# Designing an antibody against a Vibrio head-tail connector protein

The target, a head-tail connector protein from Vibrio: MIELSEIKLQCRIEIEDTYEDRYLEMLLKAAQSYIDTFLNQKVRWDGSTGDIPLYHDIKLAVLMLIGHWYENREATTAINLKEVPLATNCLLEQYRVIQTGYLRDSV

The starting antibody Fv: VH: EVQLVESGGGLVQPGGSLRLSCAASGFTIRRSAIHWVRQAPGKGLEWVGWIIVNIGFADYADSVKGRFTISADTSKNTAYLQMNSLRAEDTAVYYCARYRSEDDYWGQGTLVTVSS VL: DIQMTQSPSSLSASVGDRVTITCRASQDVNYLLAWYQQKPGKAPKLLIYSADKLESGVPSRFSGSGSGTDFTLTISSLQPEDFATYYCQQEYETPYTFGQGTKVEIK

Predicted structure:
């Protein structure tokens, strides 16, 4: 569903460069886990099991996350899952399922 | 020279705790996925868990989830495996490894024995 | 969890023999499969990643093939240093399970 070549394009890595293939696949799994948790529902990452399809907005969010995490390898401070780009969360918000014990009457 | 060195293994009673260290040299762990893999005496390999260091994402095998925690300290270039509520079946040589194309490296392991 | 089943559990072979080891996954793992060699008292050593990609410094007599659920490690002409135990590992989803191992012994 999300191809390694698409991730490499996002990260500006040549398709023929395989040196980080295993690391990029691991970043993909982290992004998928983050998004499933953020949405409070399962995306159909490989087309079979899940609550919602891999919409284009969700795919873009994955690529933005991986690109962000890959680009920040030189930073002096640790980048963790809490420091996700604002644009990523904006793309995801429309698919978010809210489960609380109380009704919400505003945004 | 790239090296991973495990330490902190030893004898511990059931229900006890132990922290293993995985010290890296020759590369920075910040841009790495560090895995823990164990091997019980005379048995095969069992994946324990991993951490993607720069984002703090970790995951675990079901057999250790809730009891083991993987963390890292980039200032010390070291990953850790905190093992709590140890059981006899946790007895194994514990390896840390960096999974990466071309530069896959494993430590030599540290033995953990859980026995009364 | 994805179960990985290796075949055979052990084999005896002579120097120069062609050796084939298979690994079957309980579900589709795409190409995300690695092969390791382990000698007694030593850490495992990566041979093949992404099903068919040879790790740097590994002799070309080693090759991997397959995708989905069925994978093969082949040693085209067995050498004295190849007597070891071999493991497959899927890297498709956590827990990243190993096969039970295949011991290659001298005949």
């Amino acid at each position: 569903m999300i191809e390694l070549s698409e991730i490499k394009l996002q990260c500006r890595i040549e398709i023929e460069d395989t040196y980080e293939d295993r690391y990029l696949e691991m970043l993909l799994k982290a992004a998928q886990s983050y998004i499933d948790t953020f949405l409070n529902q399962k995306v159909r990452w490989d087309g079979s099991t899940g609550d919602i399809p891999l919409y284009h907005d969700i795919k873009l969010a994955v690529l933005m996350l991986i690109g962000h995490w890959y680009e920040n390898r030189e930073a002096t401070t640790a980048i963790n899952l809490k420091e996700v780009p604002l644009a990523t969360n904006c793309l995801l918000e429309q698919y978010r399922v809210i489960q609380t014990g109380y009704l919400r009457d505003s945004v | 020279e790239v090296q991973l060195v495990e330490s902190g293994g030893g004898l511990v009673q059931p229900g006890g705790s132990l922290r293993l260290s995985c010290a890296a040299s020759g590369f920075t762990i910040r841009r790495s996925a560090i895995h823990w893999v164990r091997q019980a005496p005379g048995k095969g390999l069992e994946w324990v868990g991993w951490i993607i260091v720069n984002i703090g994402f970790a995951d675990y095998a079901d057999s250790v989830k809730g009891r083991f925690t993987i963390s890292a300290d980039t200032s010390k270039n070291t990953a850790y495996l905190q093992m709590n509520s140890l059981r006899a079946e946790d007895t194994a040589v514990y390896y840390c490894a960096r999974y990466r194309s071309e530069d896959d490296y494993w430590g030599q392991g540290t033995l953990v024995t859980v026995s009364s | 969890d994805i179960q990985m089943t290796q075949s055979p559990s052990s084999l005896s072979a002579s120097v120069g023999d062609r050796v084939t080891i298979t690994c079957r996954a309980s579900q589709d793992v795409n190409y995300l499969l690695a092969w390791y060699q382990q000698k007694p008292g030593k850490a495992p050593k990566l041979l093949i990643y992404s099903a068919d990609k040879l790790e740097s410094g590994v002799p070309s007599r080693f090759s991997g093939s397959g995708s989905g659920t069925d994978f093969t490690l082949t040693i085209s002409s067995l050498q004295p240093e190849d007597f070891a135990t071999y493991y497959c590992q899927q890297e498709y989803e956590t827990p990243y399970t190993f096969g039970q191992g295949t011991k290659v012994e001298i005949k």

The site centres on a helix bearing Arg22, Tyr23, Met26 and Lys29, preceded by a loop with Thr18, Tyr19 and Glu20. Another stretch contributes Trp69, Arg73, Glu74 and Leu81.

Target residues have no prefix, while H: and L: mark the antibody's heavy and light chains, each numbered sequentially. All structures and effects here are predictions from a structural model, plausible but untested by experiment. Each variant is built on the best design so far, the incumbent, and compared with it.

## 1. H:N54Y/H:F57L

In CDR-H2, H:Asn54 hydrogen-bonds to Tyr23 and the Trp69 backbone, while H:Phe57 rests against Ala30, Ser33 and Leu81. Would this variant bind more weakly than the starting design, or more strongly?

Prediction: More weakly, most likely. The tyrosine meets Trp69, Asn72 and Leu81 without those hydrogen bonds, and the leucine reaches only Ala30. Either loss could be responsible.

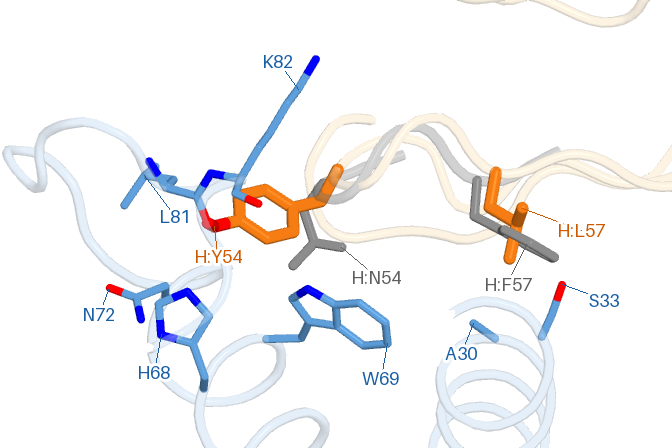
H:N54Y/H:F57L near Ala30, Ser33, Trp69 and Leu81, with old side chains gray, new ones orange and target residues blue. The close-ups each come from a single predicted structure, whose polar contacts are dashed; a bond that most other predictions lack is treated as absent in the text.

## 2. H:H35F/H:E102M

H:His35 in CDR-H1 touches Met26, and H:Glu102 in CDR-H3 lies against Tyr19. What does replacing both do to affinity?

Prediction: It lowers it sharply. The model finds no reliable binding arrangement, so contacts cannot show which hydrophobic replacement does the harm.

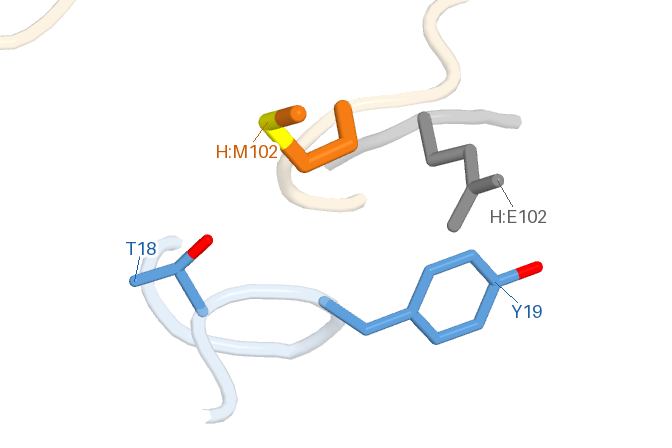
H:E102M beside Thr18 and Tyr19.

## 3. H:R100L/L:Y31R

H:Arg100 in CDR-H3 forms a salt bridge with Glu20, and L:Tyr31 in CDR-L1 hydrogen-bonds to Glu25. Does this pair leave affinity intact?

Prediction: Yes, roughly, and the incumbent stays. L:Arg31 makes no lasting contact, but H:Leu100 touches Tyr19 and bonds through its backbone to Arg22. The backbones of H:Ser101 and Tyr19 also pair, so gains may offset losses.

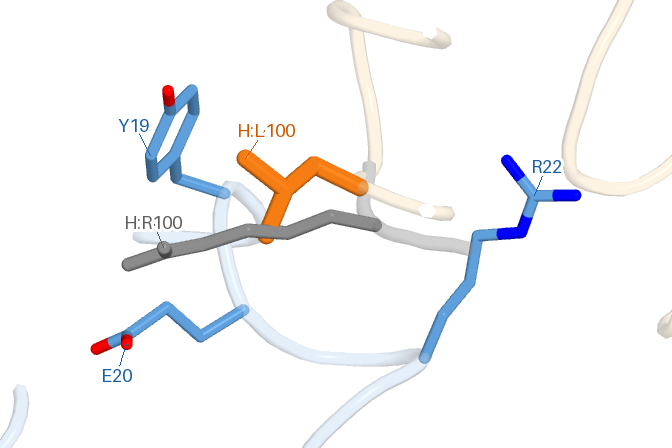
H:R100L with Tyr19, Glu20 and Arg22.

## 4. H:S32T

H:Ser32 in CDR-H1 only grazes Tyr23. Would threonine weaken binding or strengthen it?

Prediction: Probably neither, and it is not kept. Threonine grazes Tyr23 too, its extra methyl group apparently adding little.

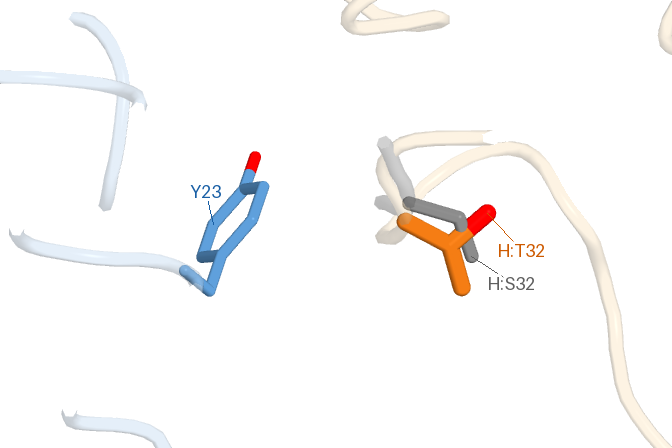
H:S32T beside Tyr23.

## 5. H:Y99G

H:Tyr99 in CDR-H3 lies against Arg22 and Met26. What does glycine here do to affinity?

Prediction: It lowers it greatly, leaving no dependable model of the complex. Removing the side chain may open a cavity or make the loop too flexible.

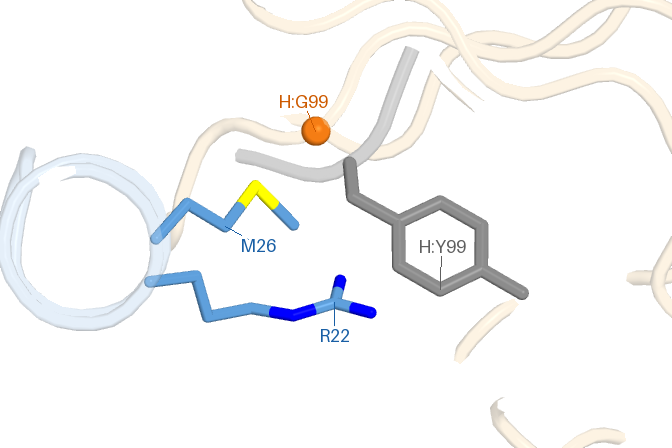
H:Y99G with Arg22 and Met26.

## 6. H:R31D/H:Y99Q

H:Arg31 in CDR-H1 pairs with Glu20 but presses against Arg73, another positive charge. H:Tyr99 contacts Arg22 and Met26. Does affinity survive these substitutions?

Prediction: Yes, about unchanged, so neither is adopted. H:Asp31 still touches Arg73, perhaps trading the salt bridge for less repulsion. H:Gln99 still meets Arg22 and Met26, suggesting that an aromatic ring is dispensable.

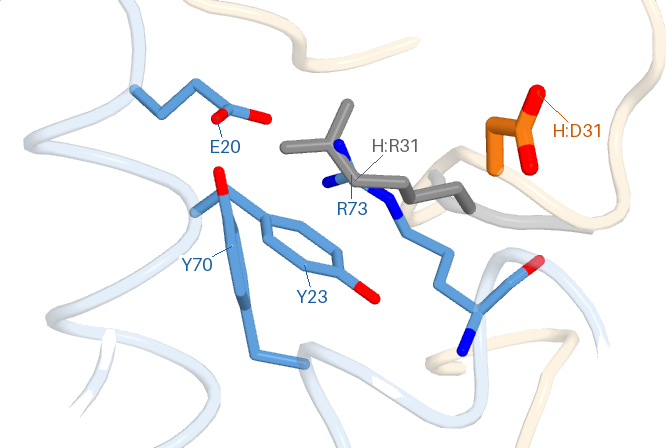
H:R31D among Glu20, Tyr23, Tyr70 and Arg73.

## 7. H:S32Y/H:Y99F

H:Ser32 brushes Tyr23, while H:Tyr99 leans on Arg22 and Met26. Would this variant bind more weakly than the incumbent, or more strongly?

Prediction: Far more weakly, most likely. No trustworthy arrangement emerges to explain why. Tyrosine may be too bulky at H:32, but the hydroxyl lost at H:99 could also matter.

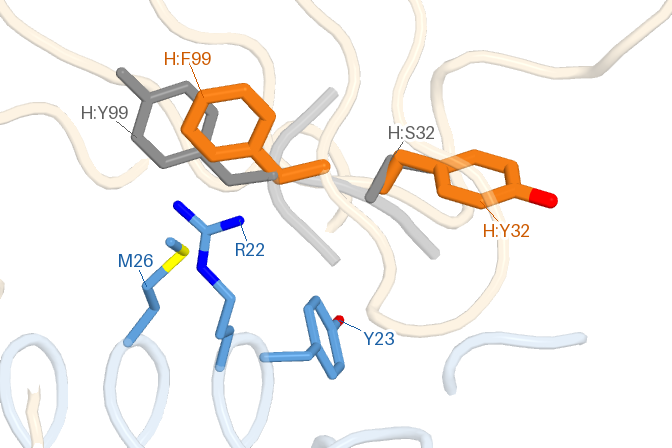
H:S32Y/H:Y99F with Arg22, Tyr23 and Met26.

## 8. H:E102F

H:Glu102 sits against the target's Tyr19. What happens to affinity with phenylalanine in its place?

Prediction: It falls, and the antibody's placement becomes uncertain. Together with variant 2, this hints that the position prefers a polar or acidic side chain despite its aromatic neighbour.

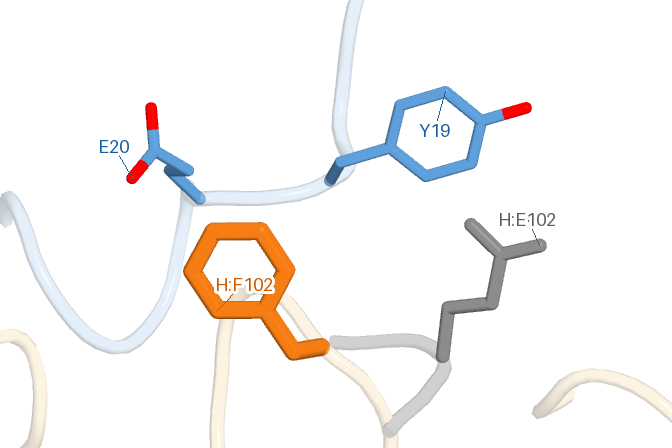
H:E102F near Tyr19 and Glu20, with the variant laid onto the incumbent's pose.

## 9. H:R100M/H:D104S

In CDR-H3, H:Arg100 forms a salt bridge with Glu20, as H:Asp104 does with Arg22. Does removing both charges leave affinity intact?

Prediction: Yes, essentially, and the incumbent remains. H:Ser104 hydrogen-bonds to Arg22, as does the backbone of H:Met100, which also nestles against Tyr19, Glu20 and Tyr23. These contacts plausibly compensate for the salt bridges.

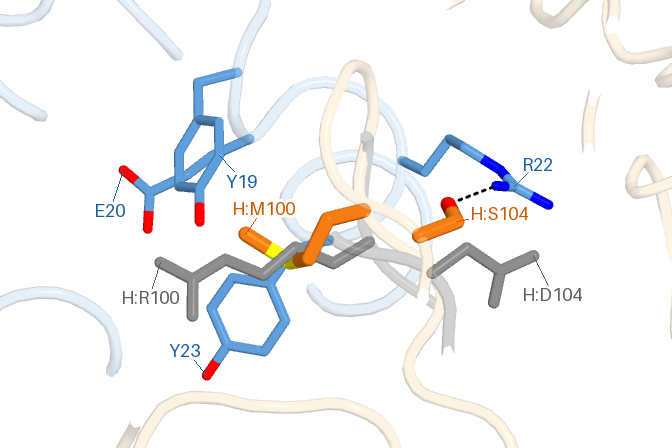
H:R100M/H:D104S with Tyr19, Glu20, Arg22 and Tyr23.

## 10. H:A33G

H:Ala33 in CDR-H1 lightly touches Tyr23 and Met26. Would glycine make binding weaker or stronger?

Prediction: Probably neither, so alanine stays. Glycine is just as peripheral. H:Tyr99 loses contact with Met26 while H:Arg31 gains a salt bridge to Glu74, changes that may balance.

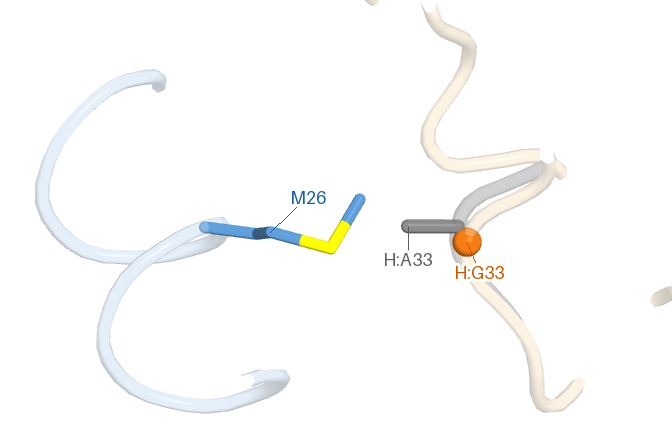
H:A33G beside Met26.

## 11. H:D104E

H:Asp104 pairs with the positive charge of Arg22. What does a longer acid do to affinity?

Prediction: It leaves it about unchanged and is not carried forward. Glutamate keeps the salt bridge, suggesting room for either length.

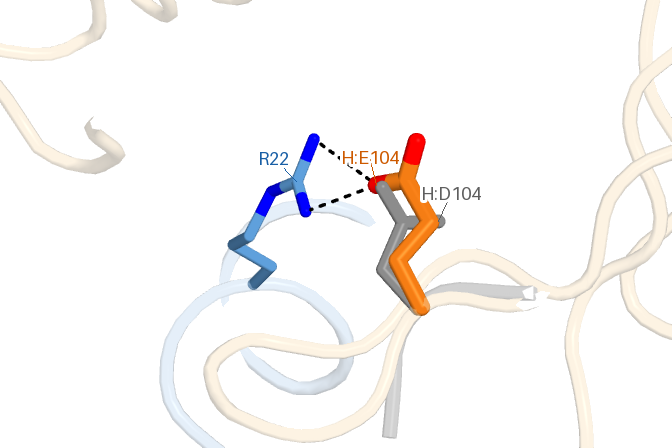
H:D104E beside Arg22.

## 12. H:R31E/L:Y92H

H:Arg31 bridges to Glu20 while lying against Arg73. In CDR-L3, L:Tyr92 hydrogen-bonds to Asp46 and, through its backbone, to Lys29. Does this pair leave affinity as it is?

Prediction: No, affinity increases, and this variant becomes the incumbent. H:Glu31 contacts Arg73 and Glu74, while L:His92 keeps the Lys29 bond but releases Asp46.

An acid may suit Arg73 better, although it also approaches the negative Glu74. Since aspartate brings no net gain in variant 6, and neither substitution is tried alone, the credit stays unassigned.

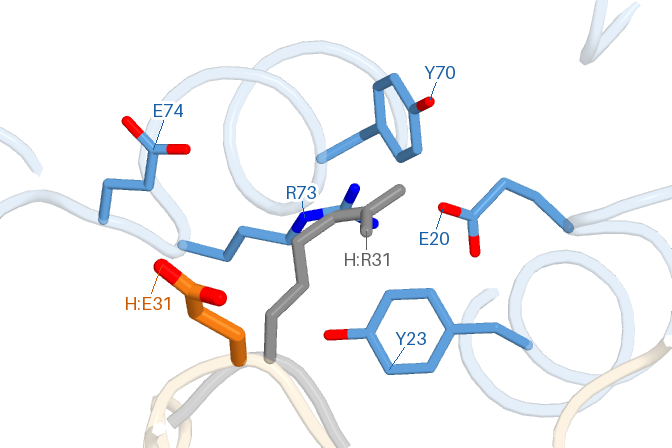
H:R31E with Glu20, Arg73 and Glu74.

## 13. H:Y99M/H:R100D

H:Tyr99 contacts Arg22 and Met26. H:Arg100 still pairs with Glu20 but now also lies near Arg73. Would this variant bind more weakly or more strongly?

Prediction: More strongly, most likely, and both substitutions join the incumbent. H:Asp100 forms a salt bridge with Arg73 and settles against Tyr23, with a hydrogen bond between their backbones. H:Met99 only skims Arg22 and Met26.

Turning repulsion into attraction is a plausible cause, though H:Arg98 now approaches Arg73 and the methionine's share is unknown.

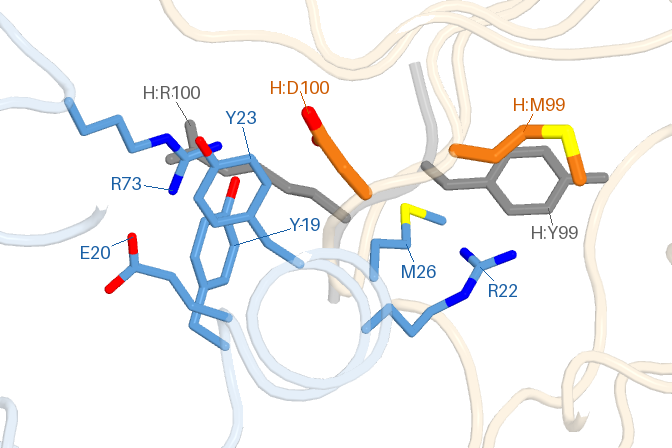
H:Y99M/H:R100D with Glu20, Arg22, Tyr23, Met26 and Arg73.

## 14. H:I52V/H:I55L

In CDR-H2, H:Ile52 fits against Met26 and Leu27, and H:Ile55 against Trp69 and Leu81. What do these substitutions do to affinity?

Prediction: They lower it steeply. Without a credible bound structure the cause is unclear, but this hydrophobic patch may demand particular side-chain shapes.

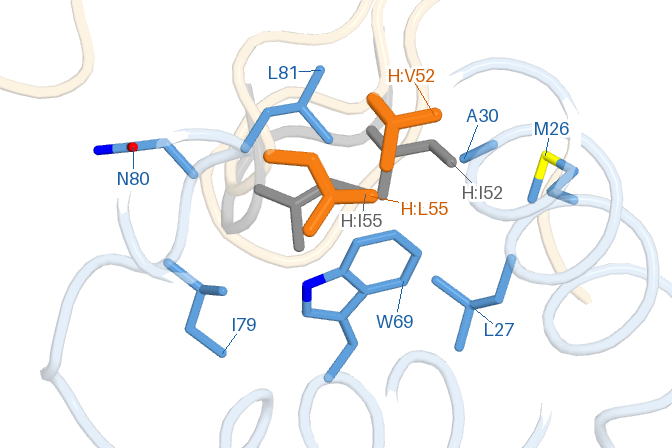
H:I52V/H:I55L with Met26, Leu27, Trp69 and Leu81.

## 15. H:I55Y/H:S101L

H:Ile55 contacts Trp69 and Leu81. H:Ser101 in CDR-H3 touches Tyr19 and bonds through its backbone to Arg22. Does replacing both leave affinity intact?

Prediction: No, it drops a long way. The new residues keep the same partners, but the antibody shifts, parting H:Ile52 from Met26 and H:Trp50 from Lys29. Added bulk at either position may displace the surrounding interface.

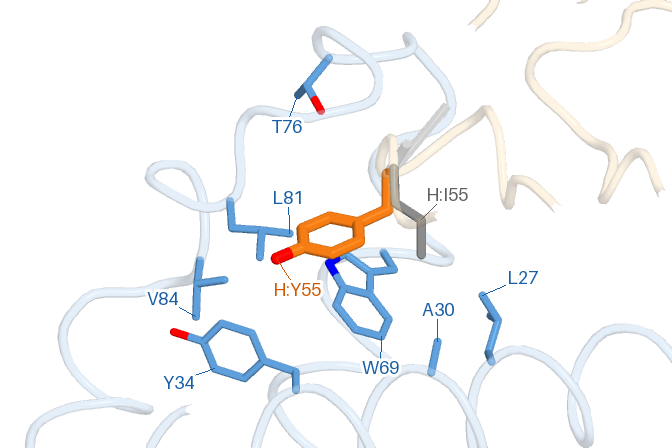
H:I55Y among Leu27, Ala30, Trp69 and Leu81.

## 16. L:Y49L

The framework residue L:Tyr49 flanks Arg22. Would leucine give weaker binding or stronger?

Prediction: Stronger, most likely, and it is kept. Leucine still flanks Arg22, so its own contacts do not explain the gain. Elsewhere, H:Ala33 meets Met26, H:Ile52 meets Tyr23 and H:Ser101 hydrogen-bonds to Tyr19, while L:Leu32 leaves Glu25. The smaller side chain may let the heavy chain settle closer.

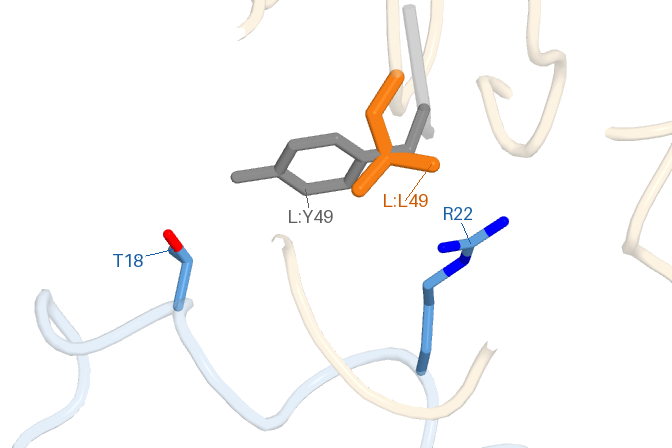
L:Y49L with Thr18 and Arg22.

## What this target wants from a binder

The best design carries H:R31E/H:Y99M/H:R100D/L:Y49L/L:Y92H and is predicted to bind far better than the start.

Its sequence: VH: EVQLVESGGGLVQPGGSLRLSCAASGFTIRESAIHWVRQAPGKGLEWVGWIIVNIGFADYADSVKGRFTISADTSKNTAYLQMNSLRAEDTAVYYCARMDSEDDYWGQGTLVTVSS VL: DIQMTQSPSSLSASVGDRVTITCRASQDVNYLLAWYQQKPGKAPKLLILSADKLESGVPSRFSGSGSGTDFTLTISSLQPEDFATYYCQQEHETPYTFGQGTKVEIK

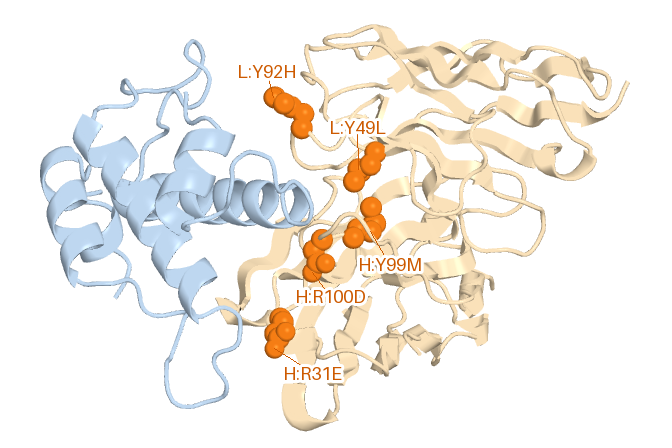
The final complex, with the target pale blue, the antibody pale orange and side chains that differ from the start as orange spheres.

The predictions favor acids facing the target's arginines. Arg22 forms salt bridges with H:Asp104 and L:Glu91, supported by a hydrogen bond from L:Tyr36 and packing from L:Leu49. Arg73 meets H:Asp100 and H:Glu31, although each arrives alongside another substitution.

They also favor closely fitted packing, with H:His35, H:Trp50 and H:Ile52 around Met26, H:Ile55 on Trp69, and H:Phe57 over Ala30 and Ser33. Polar residues suit the loops, where H:Asn54 bonds to the Arg73 backbone and H:Ser101, H:Glu102 and H:Asp103 engage Tyr19.

The predictions argue most directly against glycine at H:99 and phenylalanine at H:102. Paired substitutions also suggest caution about adding bulk at H:32 or H:101, placing phenylalanine at H:35, or reshaping the CDR-H2 contacts, even conservatively.